The target is a carbohydrate-binding module family 96 domain-containing protein from Amphimedon queenslandica.

Target sequence: MPRYFHIIFFIAVLSFTGYSESQGPCSGNGPVYCLNATKDILLERGSTNFNFYKFLIFGKHPGFVKKRILIQFDDIPTECDKIVSAKLYLKYWYSHKASYIKTLVNINRTVQVHQVKQDWTESQATSTYRKTGIRWSKPYLALDGTDANPNTLDTVIFPPTKPWLQLDITEAAQNWKNGEENYGVVIWTTNENDDGRDIRFRSREHSTDKPFLSIFCN

Starting minibinder: MTLLERMIKLYPSIAYLLEYYSEEEIVEAFRAYYKKRNGTDDVEKATRDDFALFAHYMLDEYIEEQLQ

In silico complex, binder last:
């Protein structure tokens, strides 16, 4: 019965607003801009849309199907004359008290990010569809140029002991500043077919530690 | 067809939750989830999407408990 009681409390707690404070490396002076996510979602096989879900997930949990993350940020500020770097931040959901399920949590993931090349609607997108009735070229996006740029923007080995996943998407931000359409990025683990490689991050639906893009301008 | 059997038929990953919870725990949790989200306990109208979202919330709760 403790698990049932915790499930009820957990569901109720997740509906509350929590922390309101900005967090992350954007607190410095000068030409650093923090851009909010304008839309974010996890993709899962089937017709389910996860727009209201509080977490972003890539990878696969045993008995579940693999997931990938889509996320789009505000446009590059016009005040930004030259982009020096653009870094995407996702807050790892669970705390440093992950020792109980250590074998699943402590496995490193190879994380990759690609520029998305097709528009998508947050309330409609799934692994199959980018919009209602409009498919991706391949499920979970084709990474061959038809749904997403085949050039990997960044590759990171993510040890799940770190509080933030950081991904360098400078090239995508430069492309958007240069006139390419901003459809965001797709984030996945190359280990996505192995059980226990799922990692949860806070989404923009969470009250604190939301996804952000840190733009350093010259 | 029981509610649990319908849940598994429409969203098979729910069967894996039996590794963590009893049938009674899963069904009771779903009814509470559905009522809170929709304002009614009319679970006969629940869809695959309701089961998929519930399954993720229930898995999240299990993981959260393991982190305590």
């Amino acid at each position: 019965m403790p698990r049932y009681f915790h499930i009820i409390f957990f569901i109720a707690v997740l509906s509350f607003t929590g922390y309101s404070e900005s967090q992350g490396p954007c607190s410095g002076n000068g030409p650093v801009y923090c851009l909010n996510a304008t839309k974010d979602i996890l993709l899962e096989r089937g017709s389910t849309n996860f727009n209201f879900y509080k977490f972003l997930i890539f990878g696969k949990h045993p008995g579940f199907v693999k997931k990938r993350i889509l996320i789009q940020f505000d446009d590059i500020p016009t005040e930004c004359d030259k982009i020096v770097s653009a870094k995407l931040y996702l807050k790892y959901w669970y705390s440093h008290k992950a020792s109980y399920i250590k074998t699943l949590v402590n496995i490193n993931r190879t994380v990759q990010v690609h520029q998305v090349k097709q528009d998508w609607t947050e309330s409609q997108a799934t692994s199959t569809y980018r919009k209602t009735g409009i498919r991706w070229s391949k499920p979970y996006l084709a990474l061959d140029g038809t749904d997403a740029n085949p050039n990997t923007l960044d590759t990171v080995i993510f040890p799940p002991t770190k509080p933030w996943l950081q991904l360098d998407i400078t090239e995508a931000a430069q492309n958007w500043k240069n006139g390419e359409e901003n459809y965001g990025v797709v984030i996945w683990t190359t280990n996505e077919n192995d059980d226990g490689r799922d990692i949860r991050f806070r989404s923009r639906e969470h009250s604190t530690d939301k996804p952000f893009l840190s733009i350093f301008c010259n | 067809m029981t509610l649990l059997e319908r849940m598994i038929k429409l969203y098979p990953s729910i069967a894996y939750l039996l590794e963590y919870y009893s049938e009674e725990e899963i069904v009771e949790a779903f009814r509470a989830y559905y009522k809170k989200r929709n304002g009614t306990d009319d679970v006969e109208k629940a869809t695959r999407d309701d089961f998929a979202l519930f399954a993720h919330y229930m898995l999240d709760e299990y993981i959260e408990e393991q982190l305590q």

All structures and binding effects here are computed, not measured, and may be mistaken.

The first design is Y16A+R48Y+L67R. In the starting binder, Tyr16 lies against the target's His61, Pro62 and Gly63, Arg48 hydrogen-bonds to target Thr48, and Leu67 touches target Tyr94 and Ala98. The result is a poorer predicted binder, with no reliable placement on the target. Losing the broad ring of Tyr16 may contribute, but the three swaps cannot be separated.

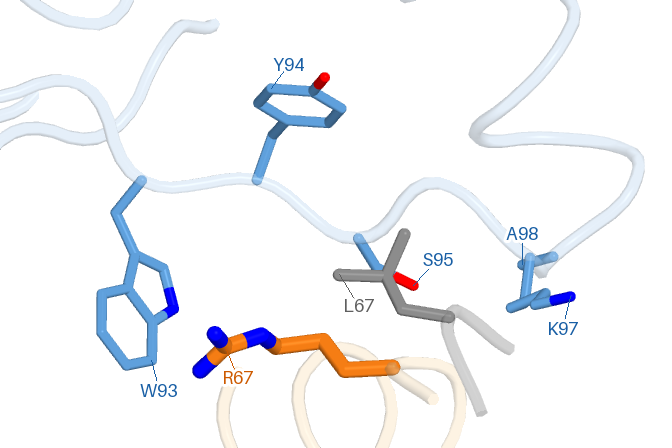
L67R, with the old side chain in gray, the new one in orange, and target residues including Tyr94 and Ala98 in blue. Dashes in these pictures mark polar contacts in a single prediction; the text goes by what most predictions agree on, which may be fewer bonds.

A52V+L67F+Q68L also builds on the starting binder. On its fourth helix, Ala52 touches target Thr48 and Leu67 meets target Tyr94 and Ala98, while the terminal Gln68 has no lasting partner. This combination is predicted to boost binding greatly, and it becomes the baseline. The binder shifts, with Val52 reaching target Phe50 as well as Thr48, Phe67 resting on target Lys97, and Leu68 remaining free. Binder Tyr11 and Tyr20 pick up target Phe64 and Ile101, respectively, although Arg48 loses its hydrogen bond. Valine's extra methyl groups plausibly fill space beside Phe50, but the credit belongs to the set.

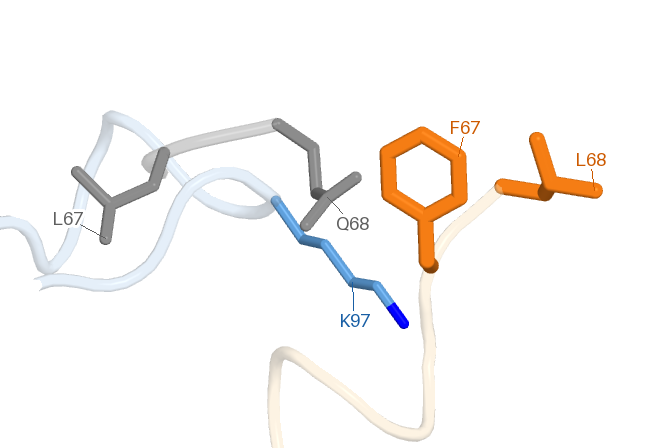
L67F and Q68L, shown with target Lys97.

L53F+L59D+D60E changes the middle of the fourth helix. Leu53 sits against target Thr48 and Phe50, and Leu59 against target His61 and Phe64. Asp60 hydrogen-bonds to target Tyr53 and forms a salt bridge with target Arg200. This design is a far poorer predicted binder than the baseline, and its position is uncertain. Putting a charge where leucine covered aromatic rings is probably costly, and the longer glutamate may not fit the geometry that aspartate did.

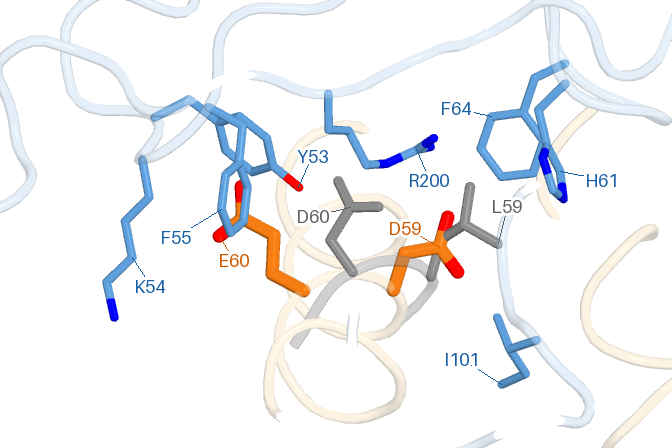
D60E and L59D among target residues including Tyr53, His61, Phe64 and Arg200.

Y57F removes the hydroxyl from a binder tyrosine that only grazes target Tyr53. The swap is predicted to diminish binding. Phenylalanine makes the same glancing contact, but the binder moves, separating its Tyr11 from target Phe64 and its Tyr20 from target Ile101, and loosening Asp60 against target Arg200. The cost seems to be indirect, since the local contact hardly changes.

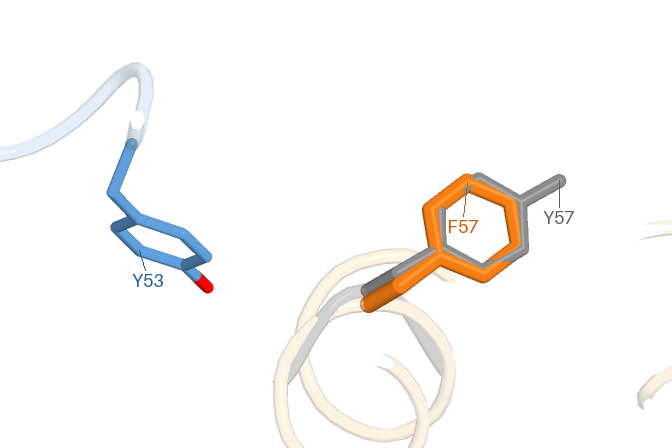
Y57F beside target Tyr53.

Next comes S13R+Y16H+E61I. On the binder's second helix, Ser13 hydrogen-bonds to the backbone of target Gly63, and Tyr16 covers the target loop from His61 to Phe64. On the fourth, Glu61 pairs with target Lys54. Together these swaps are predicted to diminish binding sharply, leaving no dependable model of the complex. Crowding by arginine, a smaller ring on the loop and the loss of a salt bridge are all possible causes.

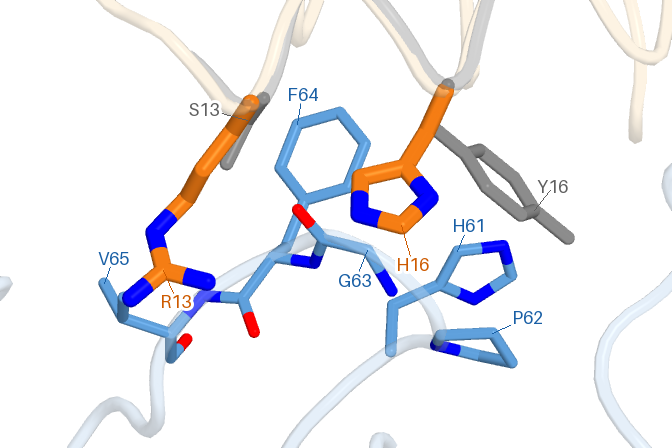
S13R and Y16H along the target stretch from His61 to Val65.

R37E reverses a charge on the binder's third helix, where Arg37 makes no consistent contact with the target. It yields a much poorer predicted binder. Glu37 has no partner either, yet the binder shifts, losing the salt bridge from Glu61 to target Lys54 and the contact from Tyr20 to target Ile101. Long-range electrostatics or an effect on the binder's own fold could be responsible, but no direct contact explains it.

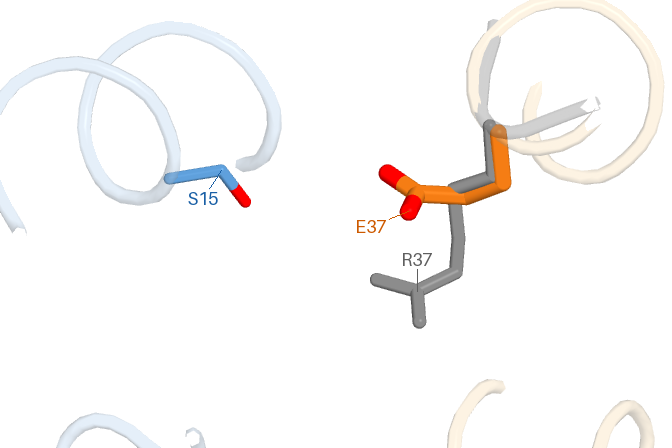
R37E, shown with target Ser15.

Y16K+L53T+E61R replaces the tyrosine on the target's His61 to Phe64 loop, the leucine on target Thr48 and Phe50, and the glutamate paired with target Lys54. Binding is predicted to diminish greatly. Lys16 still follows the loop but misses His61, Thr53 leaves Phe50 and only brushes Thr48, and Arg61 finds no steady partner. Binder Glu64 takes over the salt bridge to Lys54, which apparently cannot make up for the thinner packing.

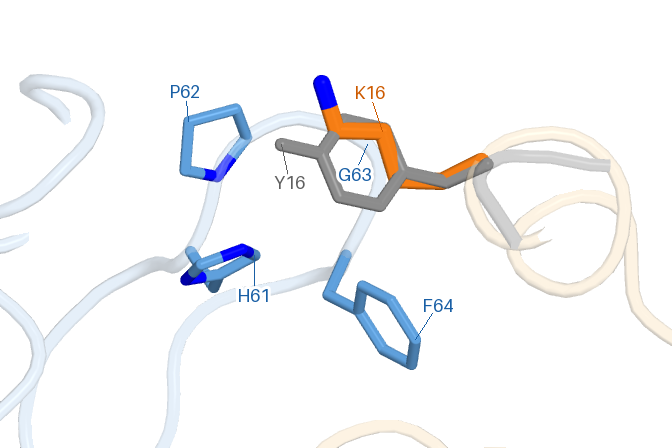
Y16K with target His61, Pro62, Gly63 and Phe64.

In S13F+Y16T+L59D, all three swaps face that same target loop: Ser13 bonds to its backbone, Tyr16 lies along it, and Leu59 touches its His61 and Phe64. The design is a far poorer predicted binder and settles into no trustworthy arrangement. As before, aspartate seems ill suited to a spot against aromatic rings, though the size changes at binder positions 13 and 16 could matter as much.

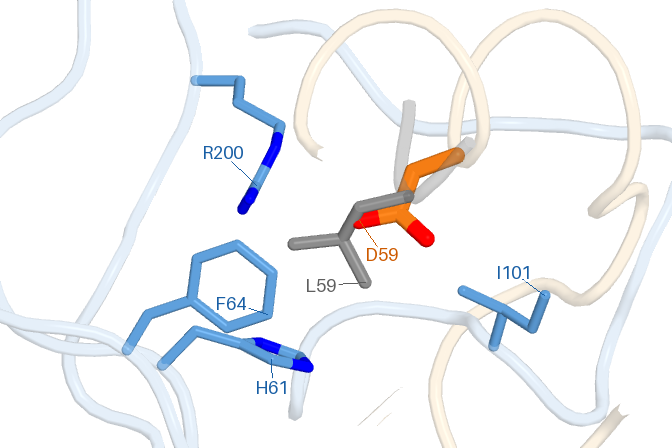
L59D with target His61, Phe64, Ile101 and Arg200.

S13Y changes only the serine that bonds to the backbone of target Gly63 and touches target Phe64. On its own, it is predicted to diminish binding substantially. The tyrosine lies against target Gly63, Phe64 and Val65, but the hydrogen bond is gone, and binder Tyr11 loses its hold on Phe64. Reaching more target residues need not help: a bulky ring here probably disturbs the fit of its neighbors.

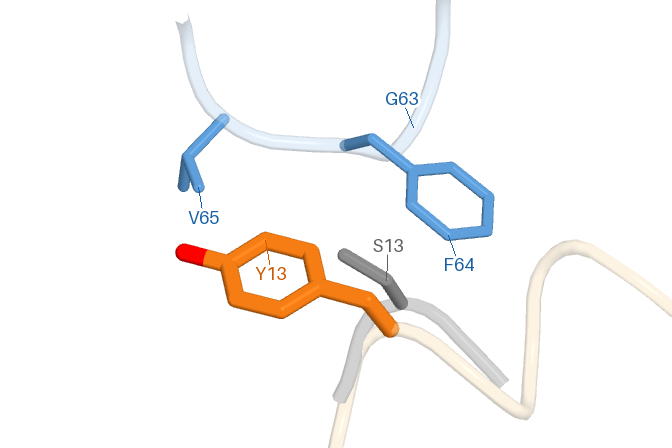
S13Y beside target Gly63, Phe64 and Val65.

S13G+D49S+F67L makes three side chains smaller. In the baseline, Ser13 bonds to target Gly63, Asp49 bonds to target Thr48, and Phe67 leans on target Lys97. Predicted binding is about unchanged, so the baseline stays. Gly13 just skims the loop and Leu67 has no stable contact, while Ser49 preserves the hydrogen bond to Thr48. Unless the swaps offset one another, this suggests that small size matters more than the hydrogen bond at position 13, and that the ring at 67 is dispensable.

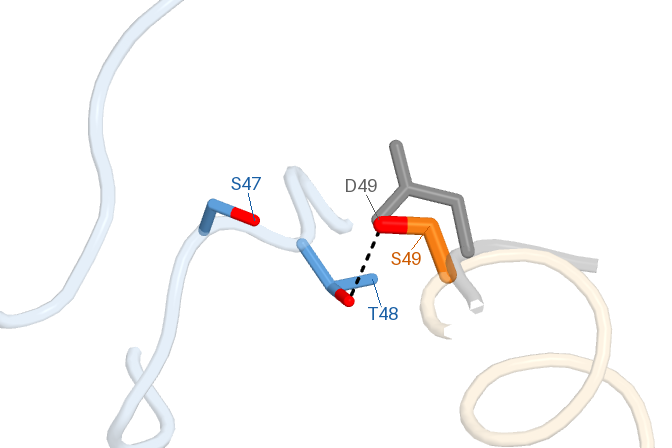
D49S next to target Ser47 and Thr48.

L53V+L59S+I63Y alters a hydrophobic stripe along the fourth helix. Leu53 meets target Thr48 and Phe50, Leu59 meets target His61 and Phe64, and Ile63 nestles against target Ala98, Tyr100 and Ile101. This is a much poorer predicted binder, whose contacts cannot be assigned with confidence. Shortening both leucines may leave gaps over the target's phenylalanines, and tyrosine may be too large for the isoleucine's place.

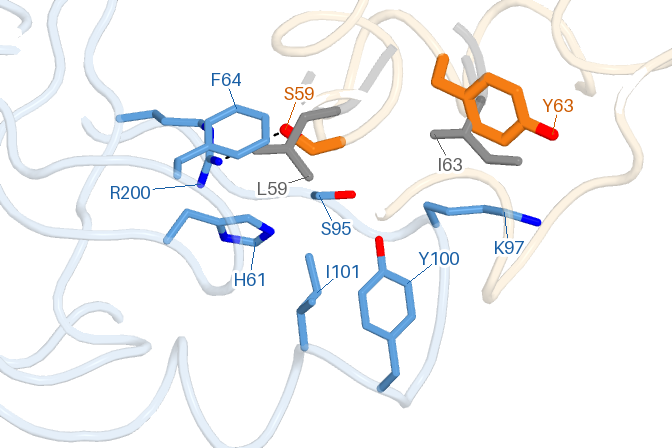
L59S and I63Y with target residues including His61, Phe64, Tyr100 and Ile101.

Y16F takes just the hydroxyl off the binder ring that spans target His61 to Phe64. The swap is predicted to diminish binding by a wide margin. Phe16 touches the same residues, but the binder repositions and loses the contacts from Tyr11 to target Phe64 and Tyr20 to target Ile101, along with the salt bridge to target Lys54. The hydroxyl has no modelled hydrogen bond to the target, so why it matters is unclear.

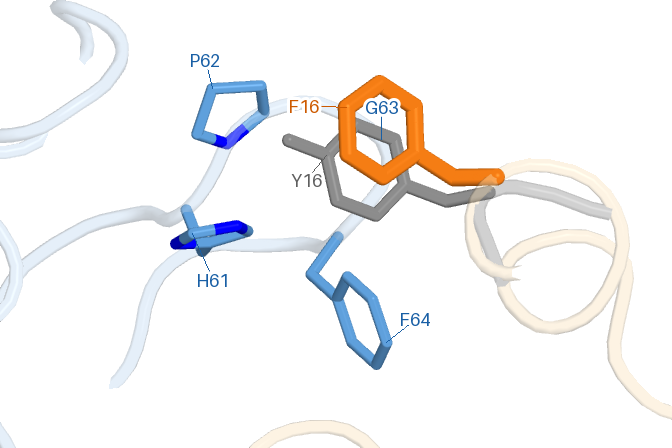
Y16F against the target loop from His61 to Phe64.

L53D puts an acid in place of the leucine that rests on target Thr48 and Phe50. A far poorer predicted binder results, with no well-defined docking position. Because this swap stands alone, it points directly to position 53. The likely reason is that a carboxylate is costly to strip of water and cannot replace leucine's nonpolar surface against Phe50.

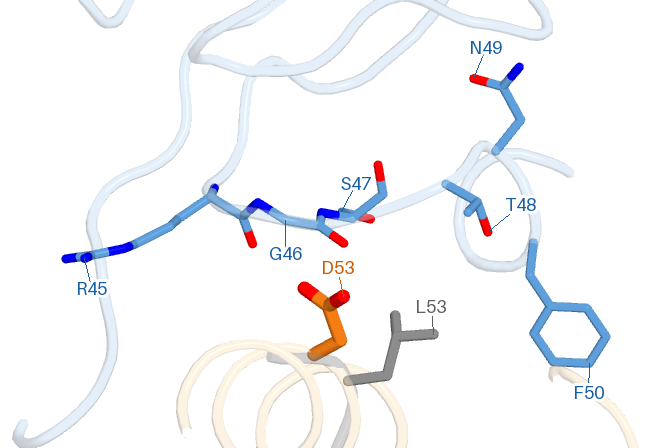
L53D beside the target stretch from Arg45 to Phe50.

Y20I+H56W+F67E involves Tyr20, which touches target Tyr100 and Ile101, Phe67, which touches target Lys97, and the central His56. That histidine hydrogen-bonds to target Glu44 and Lys67 while sitting among target Phe50, Tyr53 and Phe64. The trio is predicted to diminish binding severely, and no convincing complex emerges. Tryptophan is larger and lacks histidine's ability to donate and accept hydrogen bonds at once, making it a reasonable suspect, though the other swaps may contribute.

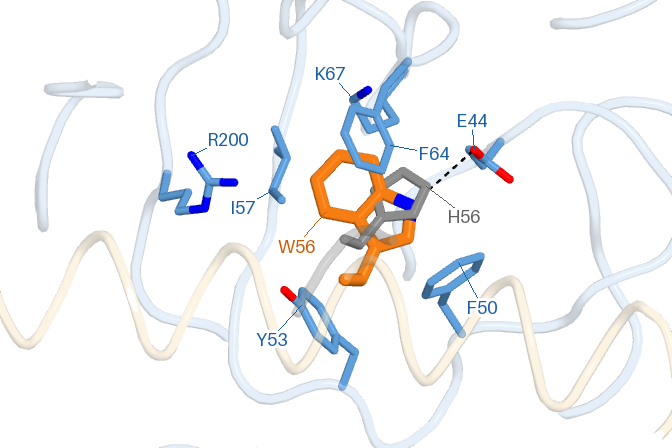
H56W among target residues including Glu44, Phe50, Tyr53, Phe64 and Lys67.

D49E+H56I+E61V changes three polar contacts: Asp49 with target Thr48, His56 with target Glu44 and Lys67, and Glu61 with target Lys54. It too is a much poorer predicted binder without a reliable placement. Isoleucine's side chain cannot hydrogen-bond, so it may leave the two charged target residues beside it unsatisfied. Valine also cannot form a salt bridge, and the effects cannot be untangled.

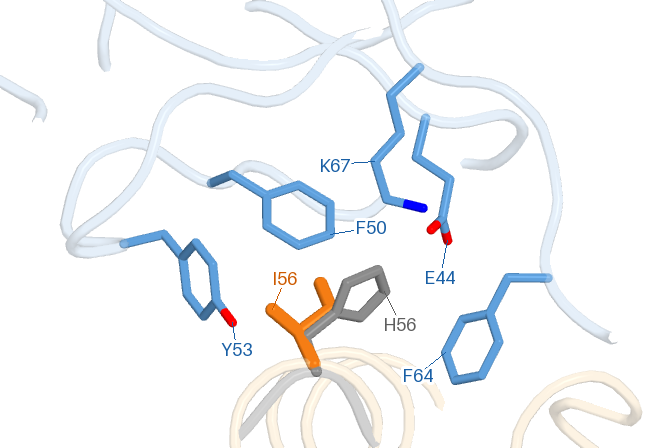
H56I with target Glu44, Phe50, Tyr53, Phe64 and Lys67.

E64H sits near the end of the fourth helix, where Glu64 hydrogen-bonds to target Ser95 and also engages target Lys97. This swap is predicted to diminish binding. His64 rests on target Trp93 instead, and binder Glu61 loses its packing against target Lys54. The new ring contact appears to be worth less than the polar interactions it replaces.

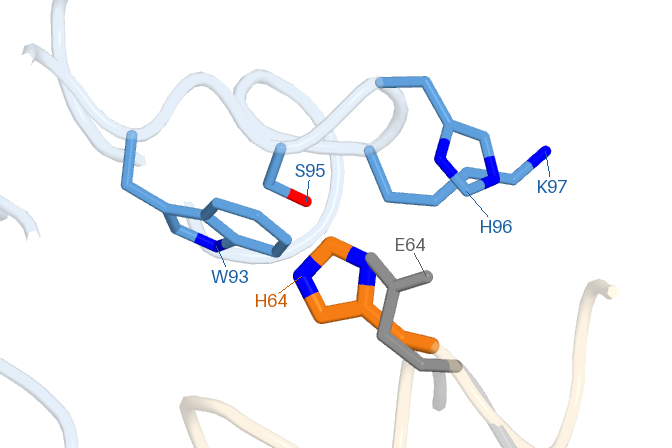
E64H with target Trp93, Ser95, His96 and Lys97.

E19K reverses a charge on the second helix, at a glutamate with no persistent target contact. The design is a better predicted binder and becomes the baseline. Lys19 has no steady partner either, and binder Glu61 and Glu64 lose packing against target Lys54 and Ser95 while keeping their polar links. The contacts do not explain the gain, which might come from a more favorable charge distribution.

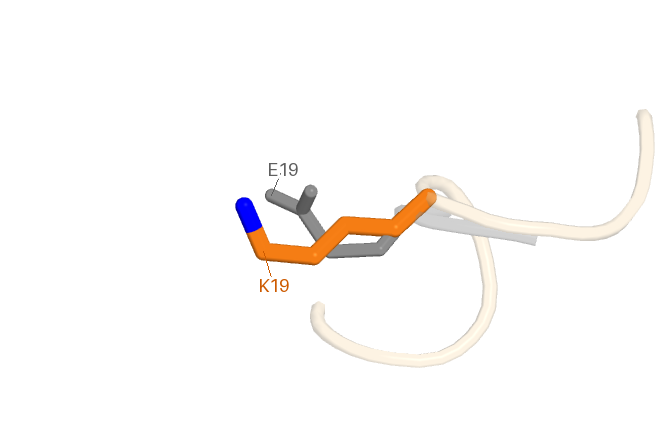
E19K, with no target residue near enough to be drawn.

That design is the best overall. It carries E19K+A52V+L67F+Q68L and is a far better predicted binder than the start, with a confidently modelled interface.

Final sequence: MTLLERMIKLYPSIAYLLKYYSEEEIVEAFRAYYKKRNGTDDVEKATRDDFVLFAHYMLDEYIEEQFL

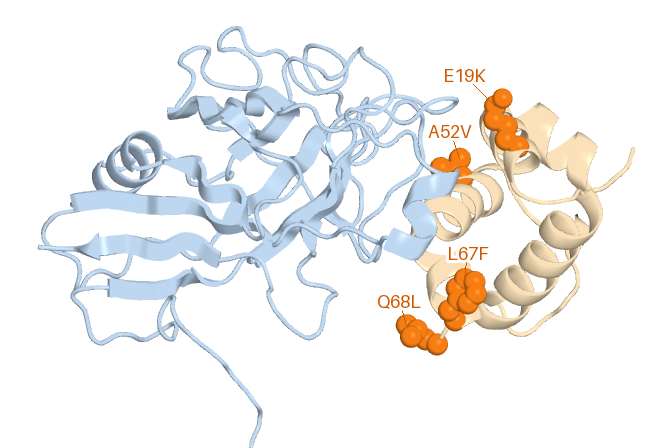
The whole final complex, with the target in pale blue, the binder in pale orange, and side chains that differ from the start as orange spheres.

For this target, the predictions favor a helix that combines nonpolar packing with well-placed polar groups. Binder Val52 and Leu53 cover target Thr48 and Phe50, Leu59 covers target His61 and Phe64, and Ile63 meets target Ala98 and Ile101. Among them, His56 bridges target Glu44 and Lys67, Asp60 pairs with target Arg200 and Lys102, Glu61 with target Lys54, and Glu64 bonds to target Ser95. Of these binder positions, only 53 and 64 are tested alone, so the case for the others rests on modelled contacts and combined swaps.

Against the target's His61 to Phe64 loop, the predictions favor a small residue at binder position 13 and tyrosine at 16. They also prefer binder Tyr57, Arg37 and Lys19, despite little or no direct contact. The things to avoid are bulk at 13, removing the hydroxyl at 16 or 57, an acid at 37 or 53, histidine at 64 and, more tentatively, a small polar residue at 59 or a hydrophobic replacement for His56.